# Design review: a minibinder against bacterial glutathione peroxidase

The target is glutathione peroxidase from Bacteria, and the binder is a 66-residue minibinder.

Target sequence: MLRRGFLIAALAAVSLTGLYAEEKTVPAALNFKVKNIDGKETNLSEYKGKVVLVVNVASQCGYTPQYKGLETLYEDHKKDGFVILGFPSNQFGAQEPGTDAEIKQFCTSRFDVKFPMFSKVDVNGANAHPFYKFLTSEETNKGYAGKIGWNFEKFLIGKDGQVVGRFKPGVEPDSDELVGAIKKELAK

Starting binder sequence: QQLSMEELRRRQMRMLQEALRAVEASGGEDSEDDEDFLENLLVDVQEAENMQRLQRARAAFEERFQ

Modelled complex:
Amino acid sequence: MLRRGFLIAALAAVSLTGLYAEEKTVPAALNFKVKNIDGKETNLSEYKGKVVLVVNVASQCGYTPQYKGLETLYEDHKKDGFVILGFPSNQFGAQEPGTDAEIKQFCTSRFDVKFPMFSKVDVNGANAHPFYKFLTSEETNKGYAGKIGWNFEKFLIGKDGQVVGRFKPGVEPDSDELVGAIKKELAK
Amino acid sequence: QQLSMEELRRRQMRMLQEALRAVEASGGEDSEDDEDFLENLLVDVQEAENMQRLQRARAAFEERFQ
């Protein structure tokens, strides 16, 4: 009686533990509710297992031409499990004054952007989106923390959901530094 | 008397380059952040396609350093 009851409980425990382990595998960096640029609520956990480049963007910046290189980078690597997430922000020089609809129209019509775009957010300060508070805080992103410096700053998140790189605005999408880091993560 | 956009761009570029040299020469604790900010504004002014963008770049400089 005790050995049979133990085996049943052990099988039930293993099955239950396996189920909970799968549900608990959302990385902390991807456990955020966001609105896409169309205003639909979604969760960054849908990008689990991908190599993710996070970029804060603007339509009226000296770096805005980087959209072309970002789209090329996305098209070149999306089939290998790469994605770019674009977060518009007006916090740097007031260079993103438009509505989400105007921003979407701009990046689609001018640069043919096909990677995911999100609703405009703050990236610094008390009203920053929780995802950017995560990225900029020493408590949650040691090694890559600090305020966002300008438009087109970049964070690289590996397949396991760990932040593995941060790149200043002037780092071009086709640079050896950025492309090399992405390919390294894709090969893991 | 109106200055051309090209003349205003040139004046803003000189102002930003002078500010960058001053920040580089000071070597203070925050100089790297100020250098990055000024380098980003230099790109903005260089690439500006209209007066509004030049005005925004000047406003961003004034907000940071005044």

All structures and binding outcomes described here were computed; none was measured in the laboratory.

## Step 1: D44I and R53L

It seems that D44I with R53L, when placed in the starting design, was unfavorable to binding, and the predicted loss was large. The starting design remained the reference.

D44, on the binder's helix 2, had hydrogen-bonded to the target's Q95 and to the backbone of G62. R53, on helix 3, had hydrogen-bonded to the backbone of target C61. Isoleucine and leucine are greasy side chains that cannot make such bonds, which probably explains much of the loss. The model gave no reliable placement for the variant, so its new contacts are unknown, and the two substitutions cannot be judged separately.

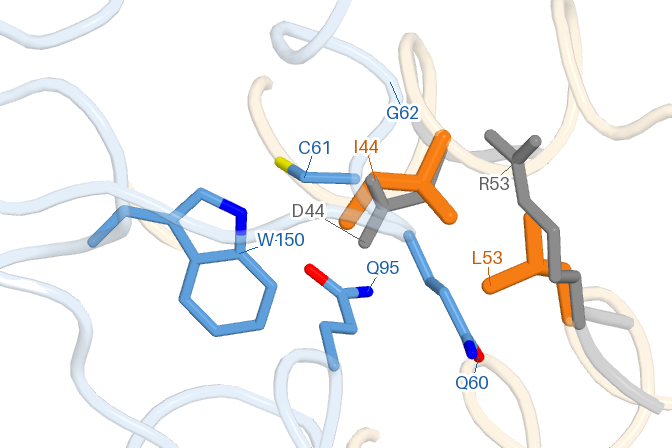
D44I and R53L laid onto the earlier design's pose, old side chains gray and new ones orange, with target residues Q60, C61, G62, Q95 and W150 in blue. In every panel, a dashed line is a polar contact in that particular model; the text counts only contacts that most of the models share.

## Step 2: Q52N and R56K

Think of Q52N plus R56K as an upgrade to binding, of plain size in the predictions. Both substitutions were carried forward into a new reference.

Both positions are on binder helix 3. Residue 52 had no steady contact with the target as glutamine, and gained none as asparagine. At position 56, arginine had hydrogen-bonded to target Q60. Lysine kept that bond, added one to the backbone of A94, and rested against A94 as well. The positive charge was preserved, so the slimmer shape of lysine may be what suited this spot. The contacts point to R56K, though Q52N was never tested apart from it.

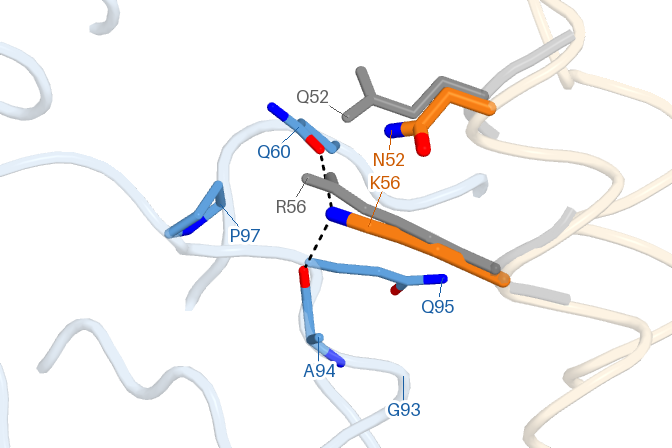
R56K and Q52N beside target residues Q60, G93, A94, Q95 and P97.

## Step 3: D36N and E47D

For the D36N and E47D variant, the interface with the target was predicted to bind far worse. The reference from step 2 stayed in place.

On binder helix 2, D36 had formed a salt bridge with the target's K168 and lain against it. E47, further along the same helix, had touched G62. Asparagine is about the size of aspartate but carries no charge, so it cannot form a salt bridge with a lysine; that is a likely contributor. E47D kept the negative charge on a shorter side chain, and its share of the damage is unresolved. No trustworthy pose came out of the model for this pair.

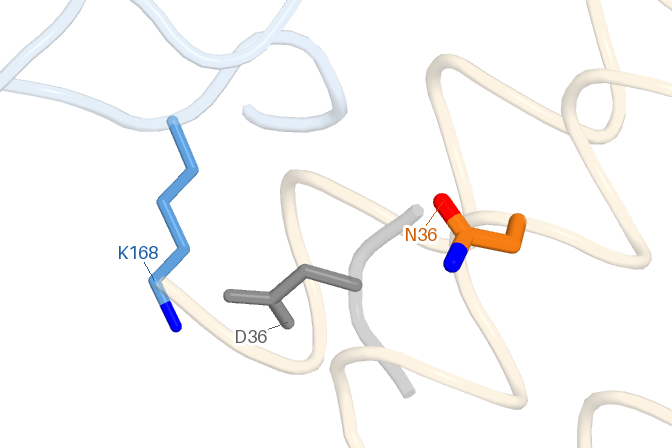
D36N laid onto the earlier design's pose, with target residue K168.

## Step 4: E39R and N40H

It seems that E39R and N40H, when placed together in the reference, were unfavorable to binding, by a plain predicted margin. Neither was kept.

These neighbors sit on binder helix 2. E39 had made only marginal contact with target Y63, and R39 made no steady contact at all. N40 had hydrogen-bonded to Y63 while touching Y63 and W150; H40 retained all of this and also reached P169. Meanwhile D36 lost its close contact with K168. One possible reason is that E39R put a positive charge where a negative one had been, on a helix that faces the positively charged K168. The contacts at position 40 do not account for the decline.

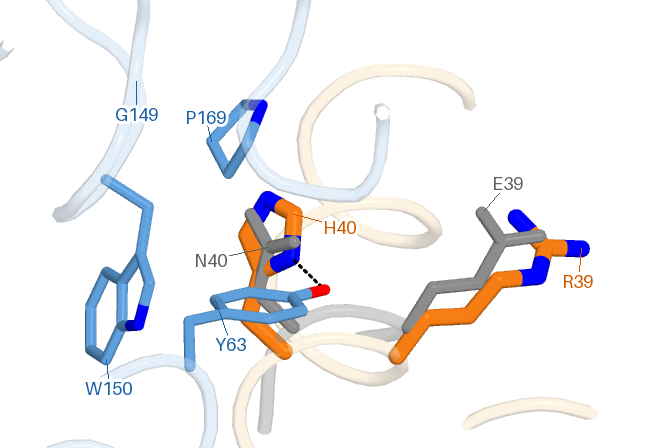
N40H and E39R near target residues Y63, G149, W150 and P169.

## Step 5: N40H and R53M

Think of N40H combined with R53M as an upgrade to binding, and a large one by prediction. Both substitutions entered the reference.

H40 again kept the hydrogen bond to the target's Y63 and the contacts with Y63 and W150, and again added P169. The aromatic ring of histidine plausibly suits a patch made of two aromatic residues and a proline. On helix 3, R53 had hydrogen-bonded to the backbone of Q60 and C61 and touched Q60; M53 gave up the bonds and kept the touch. The gain belongs to the pair. Set beside step 4, where the same histidine made the same contacts in a weaker design, it suggests that E39R was the burden there, although the partner at position 53 differed too.

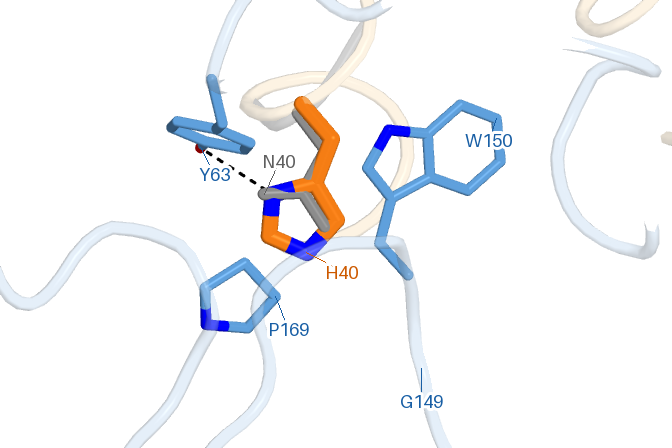
N40H near target residues Y63, G149, W150 and P169.

## Step 6: A60V and F61Y

For the A60V and F61Y variant, the interface with the target was predicted to bind far worse, so the reference did not change.

A60, on binder helix 3, had grazed target residues G93 and W150. The larger valine settled against G93. F61, next to it, had no steady contact with the target, nor did its tyrosine replacement. More contact at position 60 thus came with a much poorer prediction. Valine's extra bulk may crowd a tight spot, while F61Y, which adds a polar hydroxyl, might disturb the binder itself. The contacts do not decide between them.

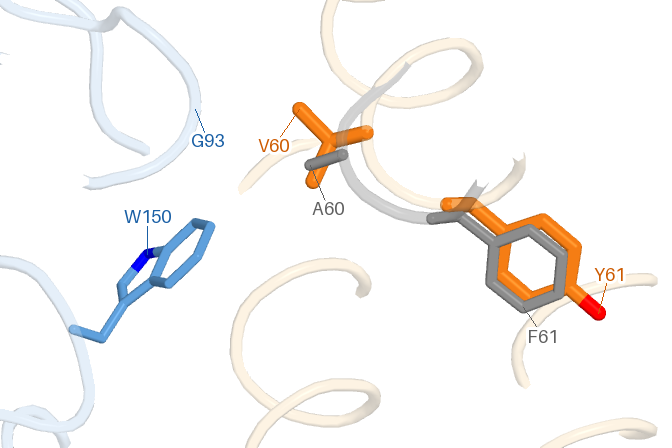
A60V and F61Y, with target residues G93 and W150.

## Step 7: F37V and H40V

It seems that F37V with H40V, when placed in the reference, was unfavorable to binding, with a large predicted loss. Both were dropped.

F37, on binder helix 2, had lain against the target's W150. H40 had bonded to Y63 and touched Y63, W150 and P169. Valine is small and nonpolar: it offers no ring at either position, and no hydrogen bond to Y63 at position 40. Losing both side chains at once probably stripped much from this aromatic patch. The model could not place the variant dependably, so what replaced those contacts is unknown.

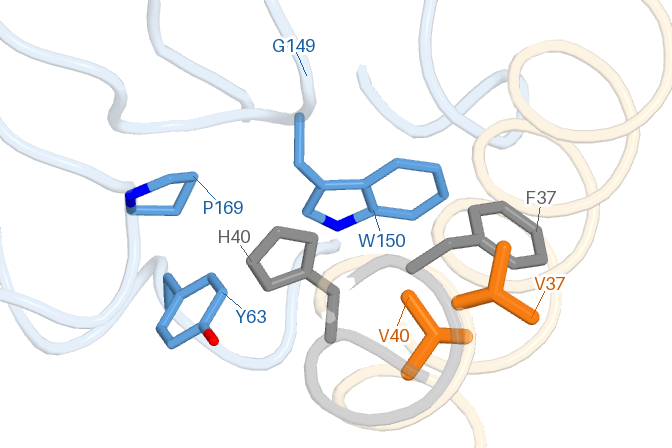
H40V and F37V laid onto the earlier design's pose, with target residues Y63, G149, W150 and P169.

## Step 8: R58Q and A60V

Think of R58Q together with A60V as a downgrade to binding, plain rather than large in the predictions. The reference held.

R58, on binder helix 3, had no steady contact with the target, and neither did Q58. V60 once more pressed against target G93, where A60 had made only light contact with G93 and W150. The result is in keeping with valine being too bulky here, but R58Q also removed a positive charge, and its effect was not isolated.

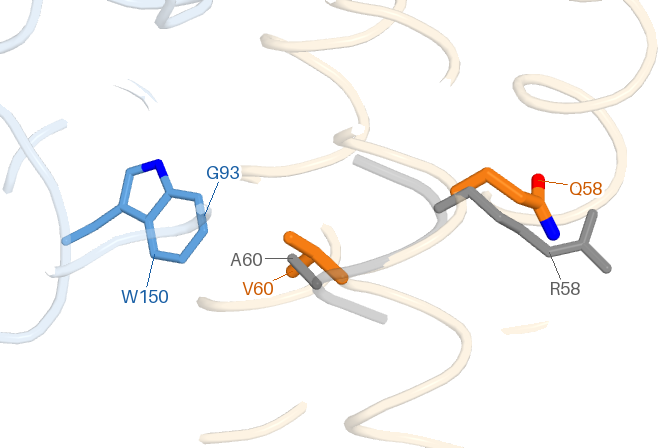
A60V and R58Q, with target residues G93 and W150.

## Step 9: M5E and M15A

For the M5E and M15A variant, the interface with the target was predicted to bind far worse. The reference was retained.

Both residues belong to binder helix 1, and neither touched the target steadily before or after. The binder's N52 even picked up a hydrogen bond to target Q60. Direct contacts therefore do not explain the result. An indirect cause is possible: both substitutions remove a sizeable nonpolar side chain, which may weaken the packing that holds the binder's helices together.

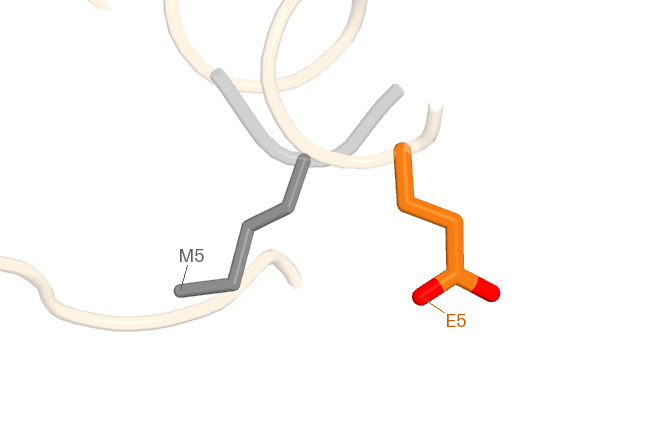
M5E, with the old binder laid onto the new pose; no target residue is close enough to be drawn.

## Step 10: M5E and F37L

It seems that M5E and F37L, when placed together in the reference, were inconsequential for binding, as far as the predictions can tell. Neither was adopted.

Residue 5 still had no steady target contact. On helix 2, L37 rested against the target's W150 as F37 had, so a flexible nonpolar side chain appears able to stand in for the aromatic ring. That M5E was tolerated here shifts suspicion for step 9 toward M15A, though opposing effects within this pair cannot be excluded.

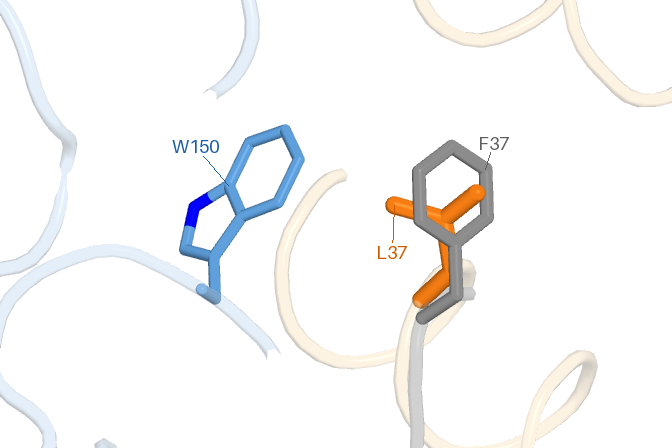
F37L beside target residue W150.

## Step 11: E47G and A60V

Think of E47G with A60V as a downgrade to binding, predicted to be large. The reference was left alone.

E47, on binder helix 2, had touched the target's G62; glycine, having no side chain, lost that contact. V60 leaned on G93 as before, and K56 no longer rested against A94. The loss was predicted to be greater than for A60V with R58Q, which may reflect what E47G took away, but the partners differ and the split remains uncertain.

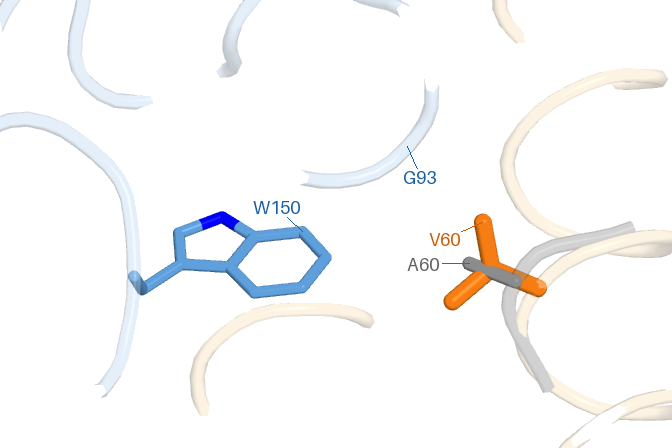
A60V, with target residues G93 and W150.

## Step 12: D33E and Q66L

For the D33E and Q66L variant, the interface with the target was predicted to bind no differently, and the reference stood.

D33 is on binder helix 2 and Q66 is in the loop at the chain's end. Neither had a steady contact with the target, and neither gained one. D33E preserves the negative charge, and a change at a free chain end often matters little, so a flat result is unsurprising.

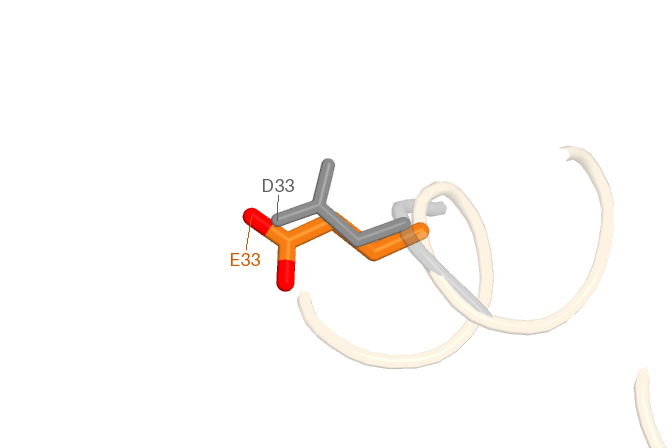
D33E; no target residue is close enough to be drawn.

## Step 13: D30N and A60V

It seems that D30N with A60V, when placed in the reference, was unfavorable to binding, by a plain predicted margin. Neither was carried forward.

D30, in a binder loop, had no steady contact with the target, and N30 was the same. V60 this time lay against both G93 and W150, yet K56 lost its contact with A94. Extra bulk at position 60 may have disturbed that neighboring contact, though the removal of a negative charge at position 30 could also have played a part.

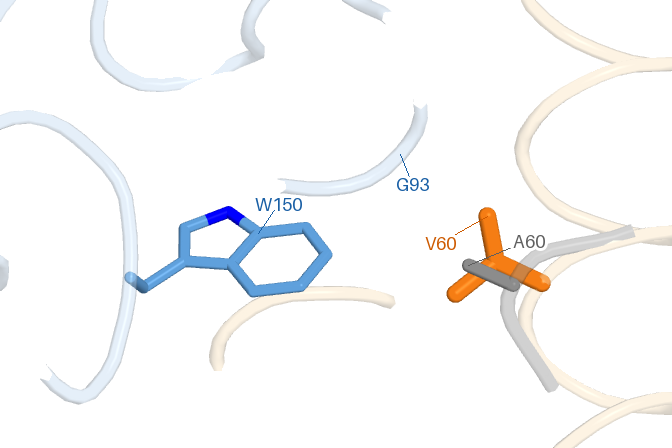
A60V, with target residues G93 and W150.

## Step 14: F37I and N52F

Think of F37I plus N52F as a downgrade to binding, again a large one in the predictions. The reference was unchanged.

I37 lost the contact that F37 had made with target W150. On helix 3, N52 had lightly touched Q60, and F52 had no steady contact. The whole binder shifted: helix 1 residues R11 and Q12 now bonded to Q60, and M15 met G93, while the salt bridge between the binder's E49 and target R110 disappeared, along with M53's contact and K56's bond to Q60. Isoleucine, branched close to the backbone, may reach W150 less well than leucine did. The bulky F52 could equally have forced the shift.

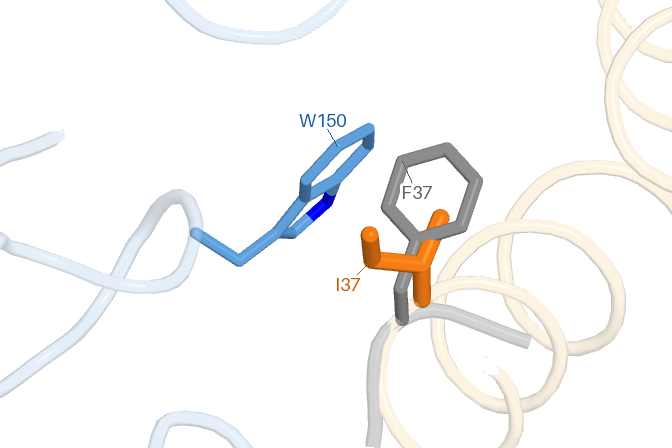
F37I, with target residue W150.

## Step 15: D44L and E47Q

For the D44L and E47Q variant, the interface with the target was predicted to bind far worse. The reference persisted.

D44 had still been bonded to target Q95 and the backbone of G62, and E47 had touched G62. Leucine cannot form those hydrogen bonds, the same difficulty that isoleucine faced in step 1. E47Q kept a similar size but lost the negative charge; whether that mattered is unclear. The model offered no dependable pose.

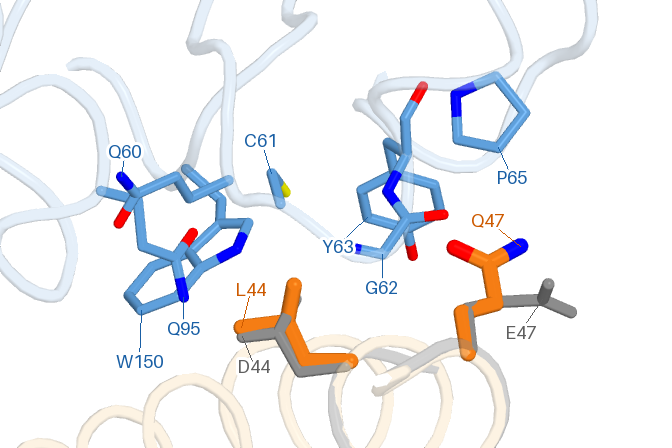
D44L and E47Q laid onto the earlier design's pose, with target residues Q60, C61, G62, Y63, P65, Q95 and W150.

## Step 16: L8R and E47L

It seems that L8R and E47L, when placed together in the reference, were unfavorable to binding, with a large predicted penalty. Both were discarded.

L47 still touched the target's G62, so that contact alone does not secure a good prediction. L8, on binder helix 1, had no steady target contact, nor did R8. Exchanging a nonpolar side chain for a charged one may have upset the binder's own packing, but the contacts do not settle which substitution did the harm.

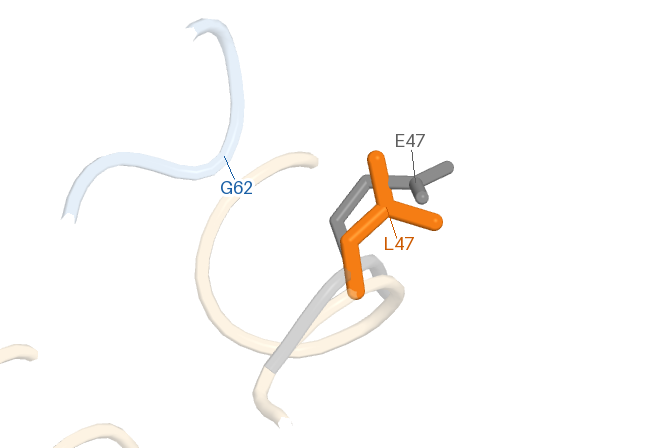
E47L beside target residue G62.

## Step 17: D36K and E47D

Think of D36K with E47D as a downgrade to binding, and a large one by prediction. The reference remained as it was.

D36 had held its salt bridge with the target's K168. Lysine at that position places positive against positive, which should repel. Together with step 3, this supports a need for negative charge at position 36, with the caveat that E47D was present both times. No reliable pose was obtained.

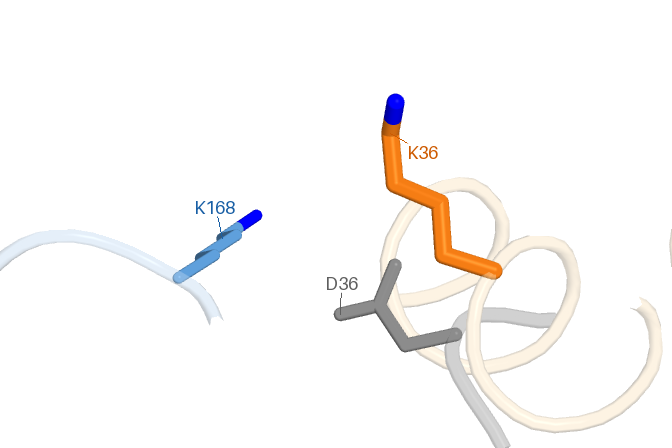
D36K, with target residue K168.

## Step 18: D44S and K56R

For the D44S and K56R variant, the interface with the target was predicted to bind far worse, and the reference was kept.

Serine is polar but shorter than aspartate and uncharged, so it may not have replaced D44's bonds to Q95 and the G62 backbone. K56R restored the starting residue at position 56, putting at risk the lysine's contacts with Q60 and A94. The variant had no trustworthy pose, and the two effects cannot be separated.

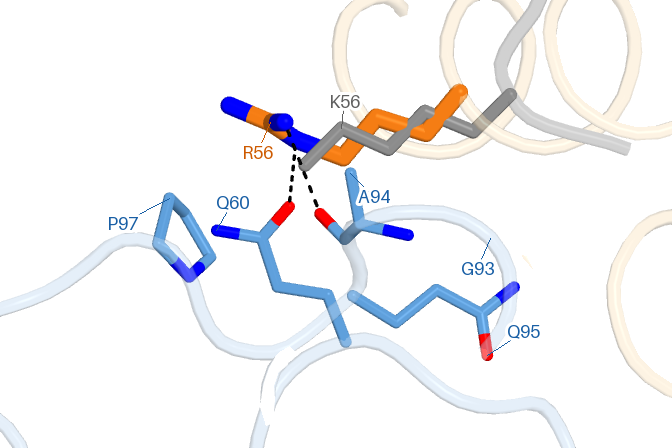
K56R, with target residues Q60, G93, A94, Q95 and P97.

## The final design

The best design overall was the one reached in step 5. It differs from the start by N40H, Q52N, R53M and R56K, and was predicted to bind far better, with a confidently modelled interface.

Final binder sequence: QQLSMEELRRRQMRMLQEALRAVEASGGEDSEDDEDFLEHLLVDVQEAENMNMLQKARAAFEERFQ

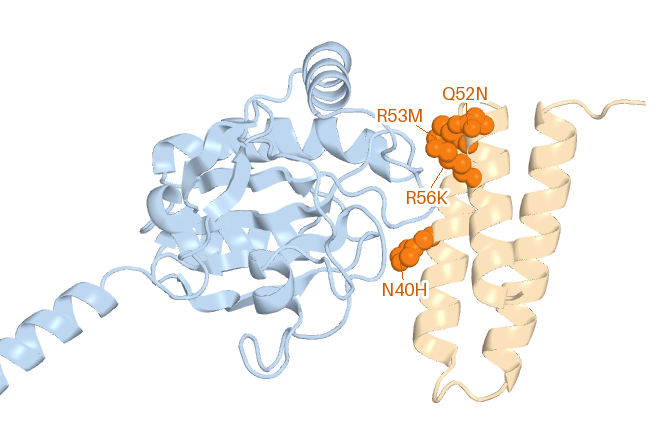
The whole final complex, target pale blue and binder pale orange, with the side chains that differ from the start as orange spheres.

## What this target wants from a binder

The predictions favor a binder whose helix 2 carries most of the interface, with helix 3 in support. Position 36 should be negatively charged to pair with the target's K168; neutral and positive replacements both accompanied large losses. Position 44 appears to need aspartate for Q95 and the backbone of G62, since isoleucine, leucine and serine all came with large losses.

Around Y63, W150 and P169, the predictions favor histidine at position 40 and a phenylalanine or leucine at position 37; valine and isoleucine at 37 appeared only in much poorer designs. L41 and V43 add nonpolar contacts with this region and G62, and E49 pairs with R110, but none of these was varied.

On helix 3, lysine at position 56 suits Q60 and A94, and methionine at 53 worked alongside H40. Alanine at 60 is the safer choice: valine was in a losing pair every time, despite touching more of the target. E47 is also best left alone, as every replacement came with a large loss, though never on its own.

Finally, contact is not everything. Changes to nonpolar residues on helix 1, away from the target, coincided with some large losses, so M15 and L8 deserve caution. Because substitutions were always made in pairs, testing them singly would be the most useful next check.